Q: A proline on an exposed target loop sits against the nanobody's framework. The target is a type II toxin-antitoxin system RelE/ParE family toxin, with this sequence: MRIVFSRPAKRDLDDLRVHLGSISPRGLANVAAALERRILNLGDEPMSGRATPHPLVREVVEPRYGFVIPYTIRDEALYILRIYSTRRQPLDYDEIELP

The starting nanobody is: QVQLVETGGGLVQAGGSLRLSCAASGNILSKNPMGWFRQAPGKQRELVAAIFDPTRIEYADSVKGRFTISRDNTKGSVYLQMNSLKPEDTAVYYCAALLIDEDGNVKFYWGRGTQVTVSS

Here is the predicted structure of the unmutated complex.
Amino acid sequence: MRIVFSRPAKRDLDDLRVHLGSISPRGLANVAAALERRILNLGDEPMSGRATPHPLVREVVEPRYGFVIPYTIRDEALYILRIYSTRRQPLDYDEIELP
Amino acid sequence: QVQLVETGGGLVQAGGSLRLSCAASGNILSKNPMGWFRQAPGKQRELVAAIFDPTRIEYADSVKGRFTISRDNTKGSVYLQMNSLKPEDTAVYYCAALLIDEDGNVKFYWGRGTQVTVSS
Repeated sequence: MRIVFSRPAKRDLDDLRVHLGSISPRGLANVAAALERRILNLGDEPMSGRATPHPLVREVVEPRYGFVIPYTIRDEALYILRIYSTRRQPLDYDEIELP
Repeated sequence: QVQLVETGGGLVQAGGSLRLSCAASGNILSKNPMGWFRQAPGKQRELVAAIFDPTRIEYADSVKGRFTISRDNTKGSVYLQMNSLKPEDTAVYYCAALLIDEDGNVKFYWGRGTQVTVSS
């Protein structure tokens, strides 16, 4: 399935790259690879994620580095909505669409 | 802007049926994800059913086999057929939709809700 990153998800990735890349370039490479693998596997089984409090948002966990990846499916594409660290404040699914 | 209006709620005896409708105003396309969630007093919001695209439908385990979601492809409207209703189905039922704006941002909308009350 085609994979699309929302604008907030692209921002999440960019923030991760800037922050972690200055501290540990090798750590960034490892995190990026883990995230990519999880998202590609999800693209092969788009309904494999779990439900969230939002009826149109599902999520998967990248467990090695502690990320939650909320997503949806539209027009035969997997839309990645955020790439969120589990150590941050819990995601408010009502506010994903409202900055 | 998109507005969603739910209709078809009401009072029904256990074992009965209701059909909810969600009328949309604005630019909702048949390929957009749409669905239903519900909230009973003192409880958290719960997914009921969602259509992500024509072939990808999800139901909450508590309603599988009793509820059927469908879509009017010409209007992008959705319906929820609720059969074999139980008192635990009592809740306000909300329609939800996901749209992608011209900048690629994902926007979520929901309606004001319609009350469903199932008496024993």

What holds them together?

A: That proline, target P55, meets binder F37 and L47. Binder P33, F52 and L98 gather around neighbouring L56, while binder I100 rests on R74 and Y79. Numbering is sequential along each chain, not an antibody scheme. All structures and outcomes here are computed, with binding effects predicted from scores given to modelled interfaces.

Q: The first mutant changes N to D at position 105 in CDR3, where the asparagine grazes target R7. How does it compare with the start?

A: It ranks about level, so the start remains the incumbent. Binder D105 and D103 both form salt bridges with R7, but exposed charge pairs may barely repay the cost of shedding water.

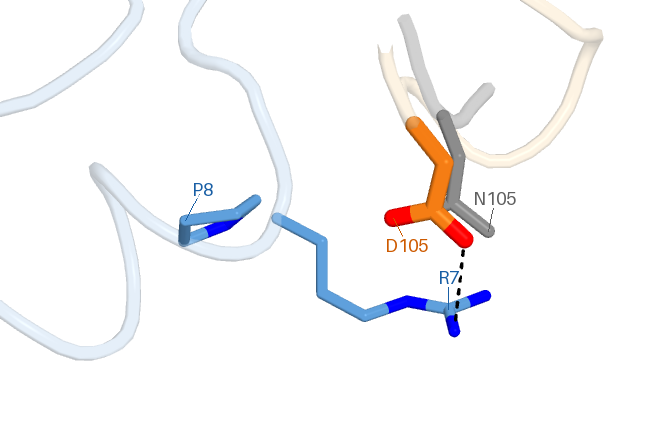
N to D at position 105 near target R7 and P8, with the old side chain gray, the new one orange and target residues blue. Here and below, any dashes link polar atoms that lie close in one sampled model; the discussion ignores those that don't recur across predictions.

Q: What about E to D at position 102 with G to D at position 104? Neither CDR3 residue has a steady target contact.

A: This mutant ranks higher and becomes the incumbent. D102 stays free, while D104 packs against target S6 and R7, makes a backbone hydrogen bond with R7 and pairs with K10. Binder K31 loses its salt bridge to target D75. A side chain at 104 plausibly anchors the loop, though neither mutation is tested alone.

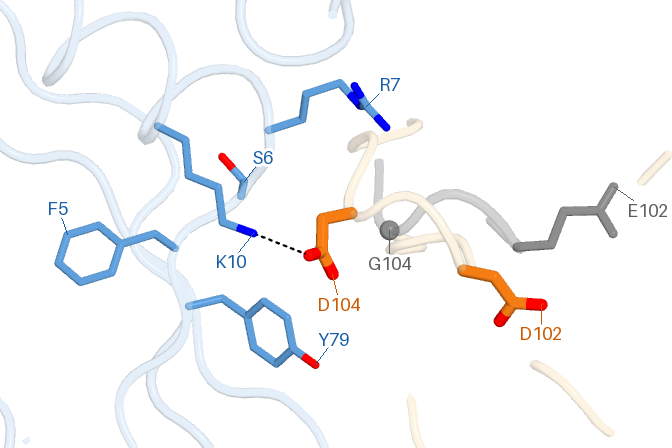
G to D at position 104 and E to D at position 102, with target S6, R7, K10 and Y79.

Q: In CDR2, R56 lies against target M47 and I73 and forms a salt bridge with E76. What does R to L at position 56 do?

A: It is inferior by the score. Leucine touches P46 and M47 but gives up I73 and E76, and binder W110 gains target H54 and P55. A wholly nonpolar side chain may suit this spot poorly.

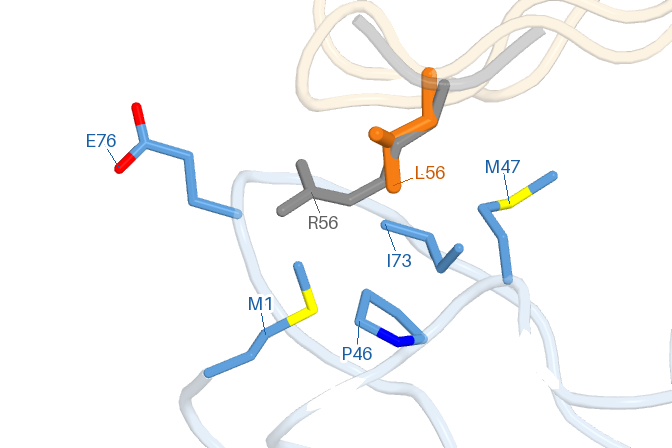
R to L at position 56, with target P46, M47, I73 and E76.

Q: And D to I at position 104, replacing the aspartate that contacts target S6, R7 and K10?

A: The ranking hardly moves, and D104 stays. Isoleucine packs against V4, S6 and Y79, and binder K31 regains its salt bridge. Nonpolar packing apparently can substitute for the polar contacts, so charge seems optional here.

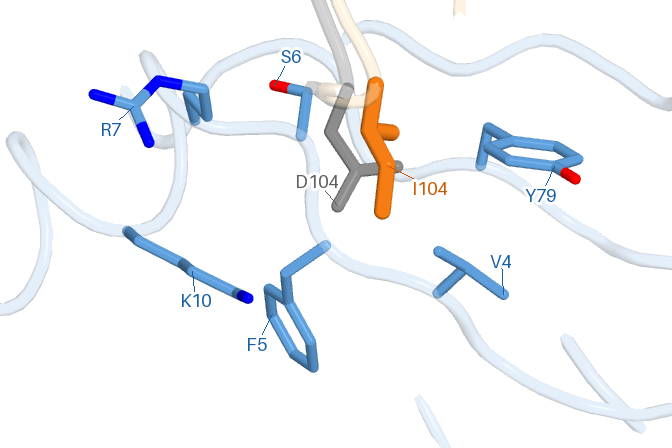
D to I at position 104, with target V4, S6, R7, K10 and Y79.

Q: D103 has a backbone hydrogen bond to target R7. How does D to P at position 103 fare?

A: The mutant ranks lower. Proline makes no steady contact, and binder D104 loses its packing on S6 and its backbone bond with R7. Proline lacks an amide hydrogen and restricts the backbone, which probably disturbs this turn.

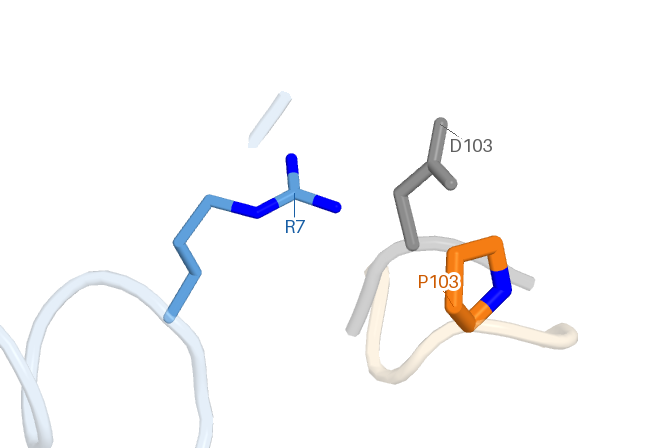
D to P at position 103, beside target R7.

Q: What follows from R to G at position 56, where arginine reaches target M47, I73 and E76?

A: It too is inferior by the score. No reliable binding arrangement emerges, so any reason is tentative: glycine offers nothing to pack and may loosen CDR2.

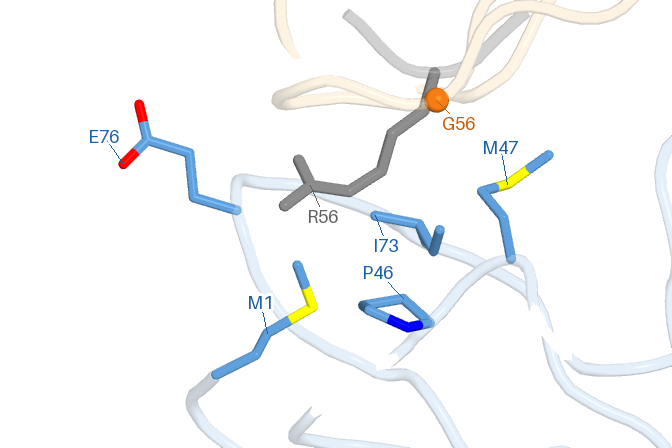
R to G at position 56, with target M47, I73 and E76.

Q: F52 in CDR2 nestles among target M47, L56, R58 and I73. What about F to Y at position 52?

A: Tyrosine ranks higher, giving a new incumbent. It keeps that packing and adds a hydrogen bond to the backbone of target P55. The hydroxyl likely helps seat the ring, even though binder D104 loses its bonds to R7 and K10, and binder R45 its salt bridge to D94.

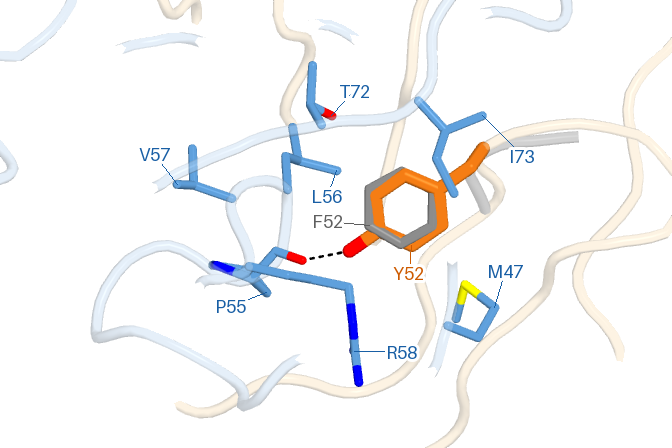
F to Y at position 52, with target M47, P55, L56, R58 and I73.

Q: Consider D to Y at position 53, A to P at position 96 and D to Q at position 103. D53 sits near the like-charged target E76, A96 brushes L56, and D103 brushes R7.

A: Together they rank far lower. Y53 only skims D75 and E76, P96 packs against P55, and Q103 skims R7. Binder Y52 loses target R58, and binder K31 its backbone bond with D75. Proline may distort the base of CDR3, but the mutations cannot be separated.

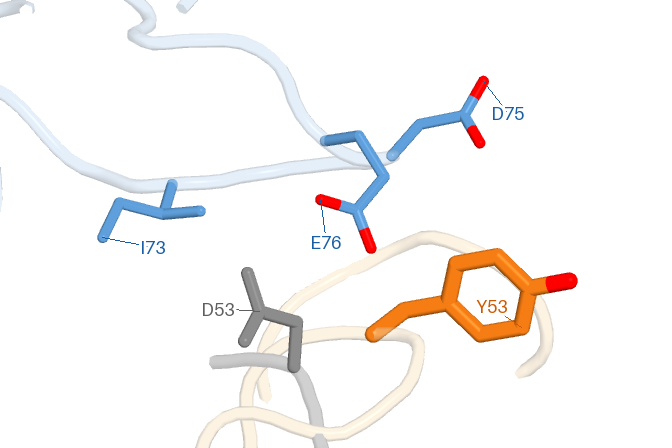
D to Y at position 53, with target I73, D75 and E76.

Q: Next come K to Y at position 31, P to A at position 33 and Y to N at position 52. K31 holds target D75, P33 touches L56 and R74, and Y52 lies among M47, L56, R58 and I73.

A: This mutant is far inferior by the score, and its placement is uncertain. Removing both rings around target L56 plausibly hollows out the interface, although the change at 31 could also contribute.

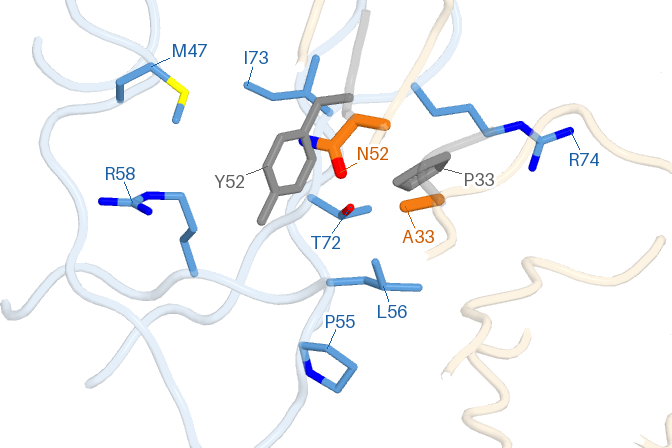
Y to N at position 52 and P to A at position 33, with target M47, L56, R58, I73 and R74.

Q: How about I to L at position 57 with I to N at position 100? I57 grazes target M47, and I100 packs against R74 and Y79.

A: The pair ranks lower. L57 has no steady contact, while N100 touches and hydrogen-bonds to R74 but leaves Y79. Losing nonpolar cover on that aromatic ring is the likelier cause.

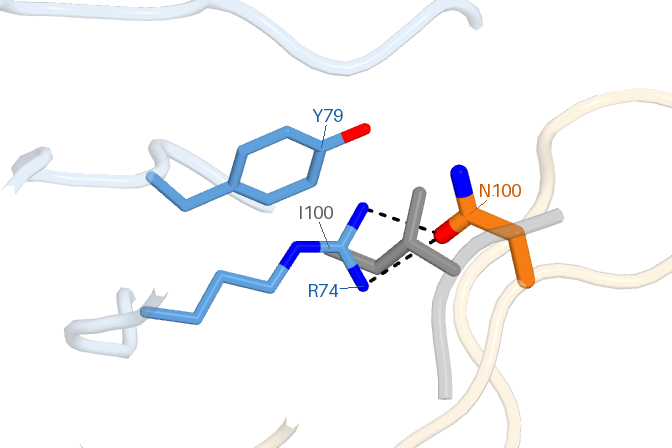
I to N at position 100, with target R74 and Y79.

Q: R56 now rests against target M1, P46, M47 and I73. What happens with R to N at position 56?

A: Asparagine is superior by the score and is carried forward. It keeps M47 and I73. Binder I100 gains a backbone hydrogen bond to R74, and binder D53 no longer sits close to E76, though binder L98 and V106 lose some packing. Given the leucine and glycine results, a compact polar side chain seems to fit best.

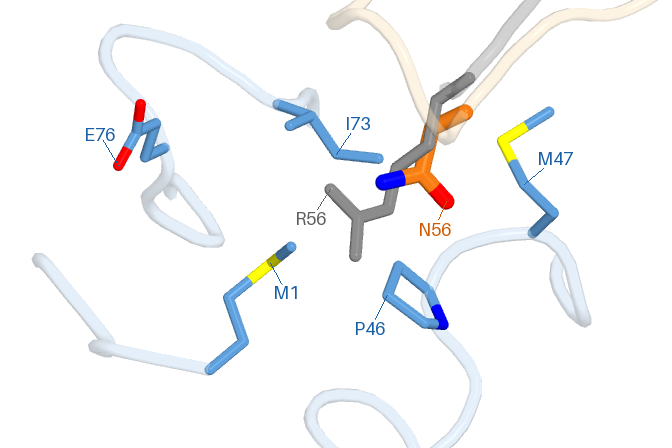
R to N at position 56, with target M1, P46, M47 and I73.

Q: F108 in CDR3 lies on target H54, P55 and V57. And F to W at position 108?

A: The mutant ranks far lower, with no dependable docked structure. The larger ring may not fit against this target loop.

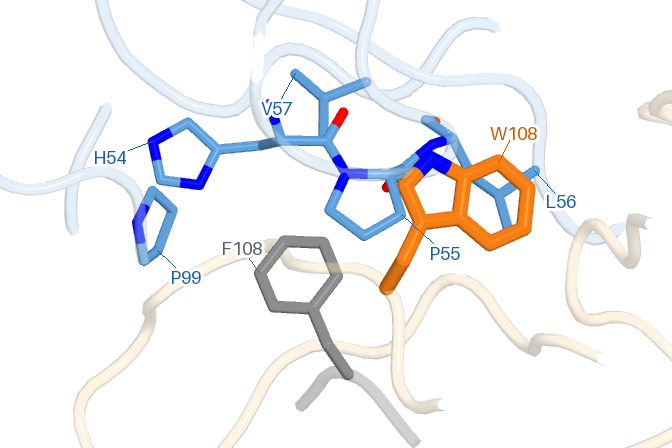
F to W at position 108, overlaid on the incumbent's pose, with target H54, P55 and V57.

Q: Take M to V at position 34, V to P at position 106 and K to T at position 107. M34 skims target L56, V106 skims L81, and K107 has no steady partner.

A: The score is essentially unchanged, so the incumbent stands. V34 still skims L56, and neither P106 nor T107 makes steady contact. These side chains probably contribute little, unless their effects cancel.

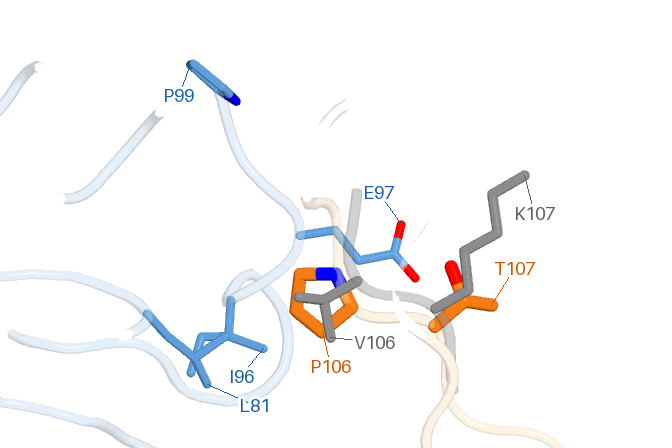
V to P at position 106 and K to T at position 107, with target L81 and P99.

Q: What of K to W at position 31 with Y to R at position 52? K31 has backbone and salt-bridge links to target D75, and Y52 packs among M47, L56, R58 and I73.

A: By the score it is far inferior, and no trustworthy pose results. Arginine would bring positive charge near target R58, and tryptophan cannot form the salt bridge with D75. Either could be responsible.

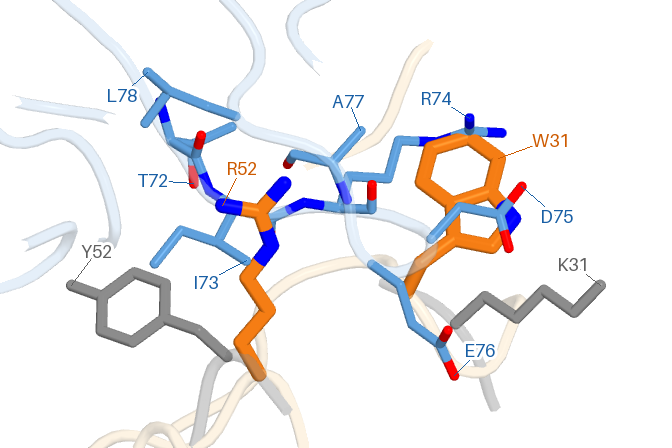
Y to R at position 52 and K to W at position 31, overlaid on the incumbent's pose, with target I73, R74 and D75.

Q: Now I to V at position 28, M to V at position 34 and I to L at position 57. I28 lacks steady contact, while M34 and I57 just reach target L56 and M47, respectively.

A: This mutant ranks higher and takes over as incumbent. The new residues touch as little as the old, and binder I100 loses its backbone bond to R74. The contacts do not explain the gain.

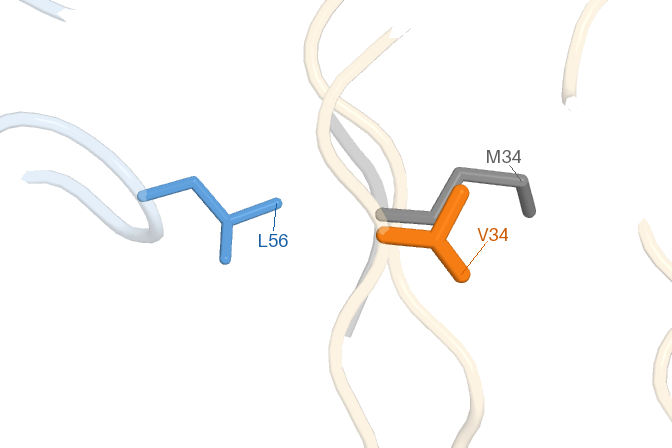
M to V at position 34, beside target L56.

Q: And D to Y at position 103 with F to V at position 108? D103 forms a salt bridge with target R7, and F108 covers H54, P55 and V57.

A: The combination is superior by the score and is kept. Y103 holds R7 through a backbone hydrogen bond, and V108 packs only against P55. A smaller residue at 108 may let CDR3 settle, consistent with the tryptophan result, but neither mutation can be credited alone.

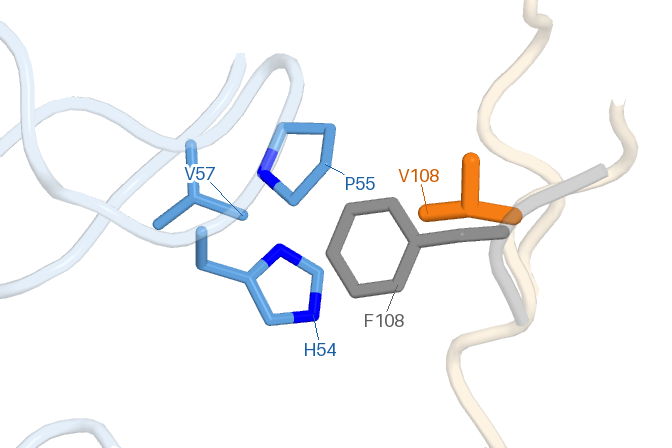
F to V at position 108, with target H54, P55 and V57.

Q: Which design is best overall?

A: That last mutant, which ranks far higher than the start and has a confidently predicted interface: QVQLVETGGGLVQAGGSLRLSCAASGNVLSKNPVGWFRQAPGKQRELVAAIYDPTNLEYADSVKGRFTISRDNTKGSVYLQMNSLKPEDTAVYYCAALLIDDYDNVKVYWGRGTQVTVSS

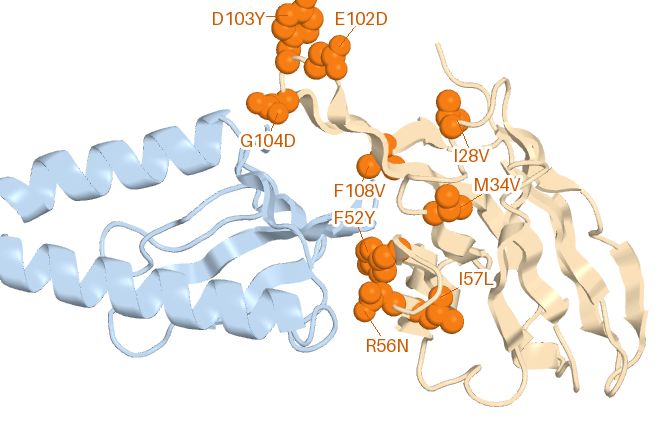
The final complex, with the target pale blue, the binder pale orange and side chains that differ from the start as orange spheres.

Q: What does this target want from a binder?

A: The predictions favor nonpolar cover for target P55 and L56, supplied by binder P33, F37, L98, V108 and W110. They favor tyrosine at 52, compact polar asparagine at 56 against target M47 and I73, and hydrophobic I100 on target Y79. Binder K31 and E58 offer complementary charges to target D75 and R58, while binder 102 to 104 hold target R7 largely through backbone bonds, with aspartate or isoleucine tolerated at 104.

They disfavor leucine or glycine at 56, proline at 103 and tryptophan at 108. Mutants that replace K31 together with the aromatic ring at 52 also fare poorly, and extra salt bridges alone bring no assured gain in predicted binding.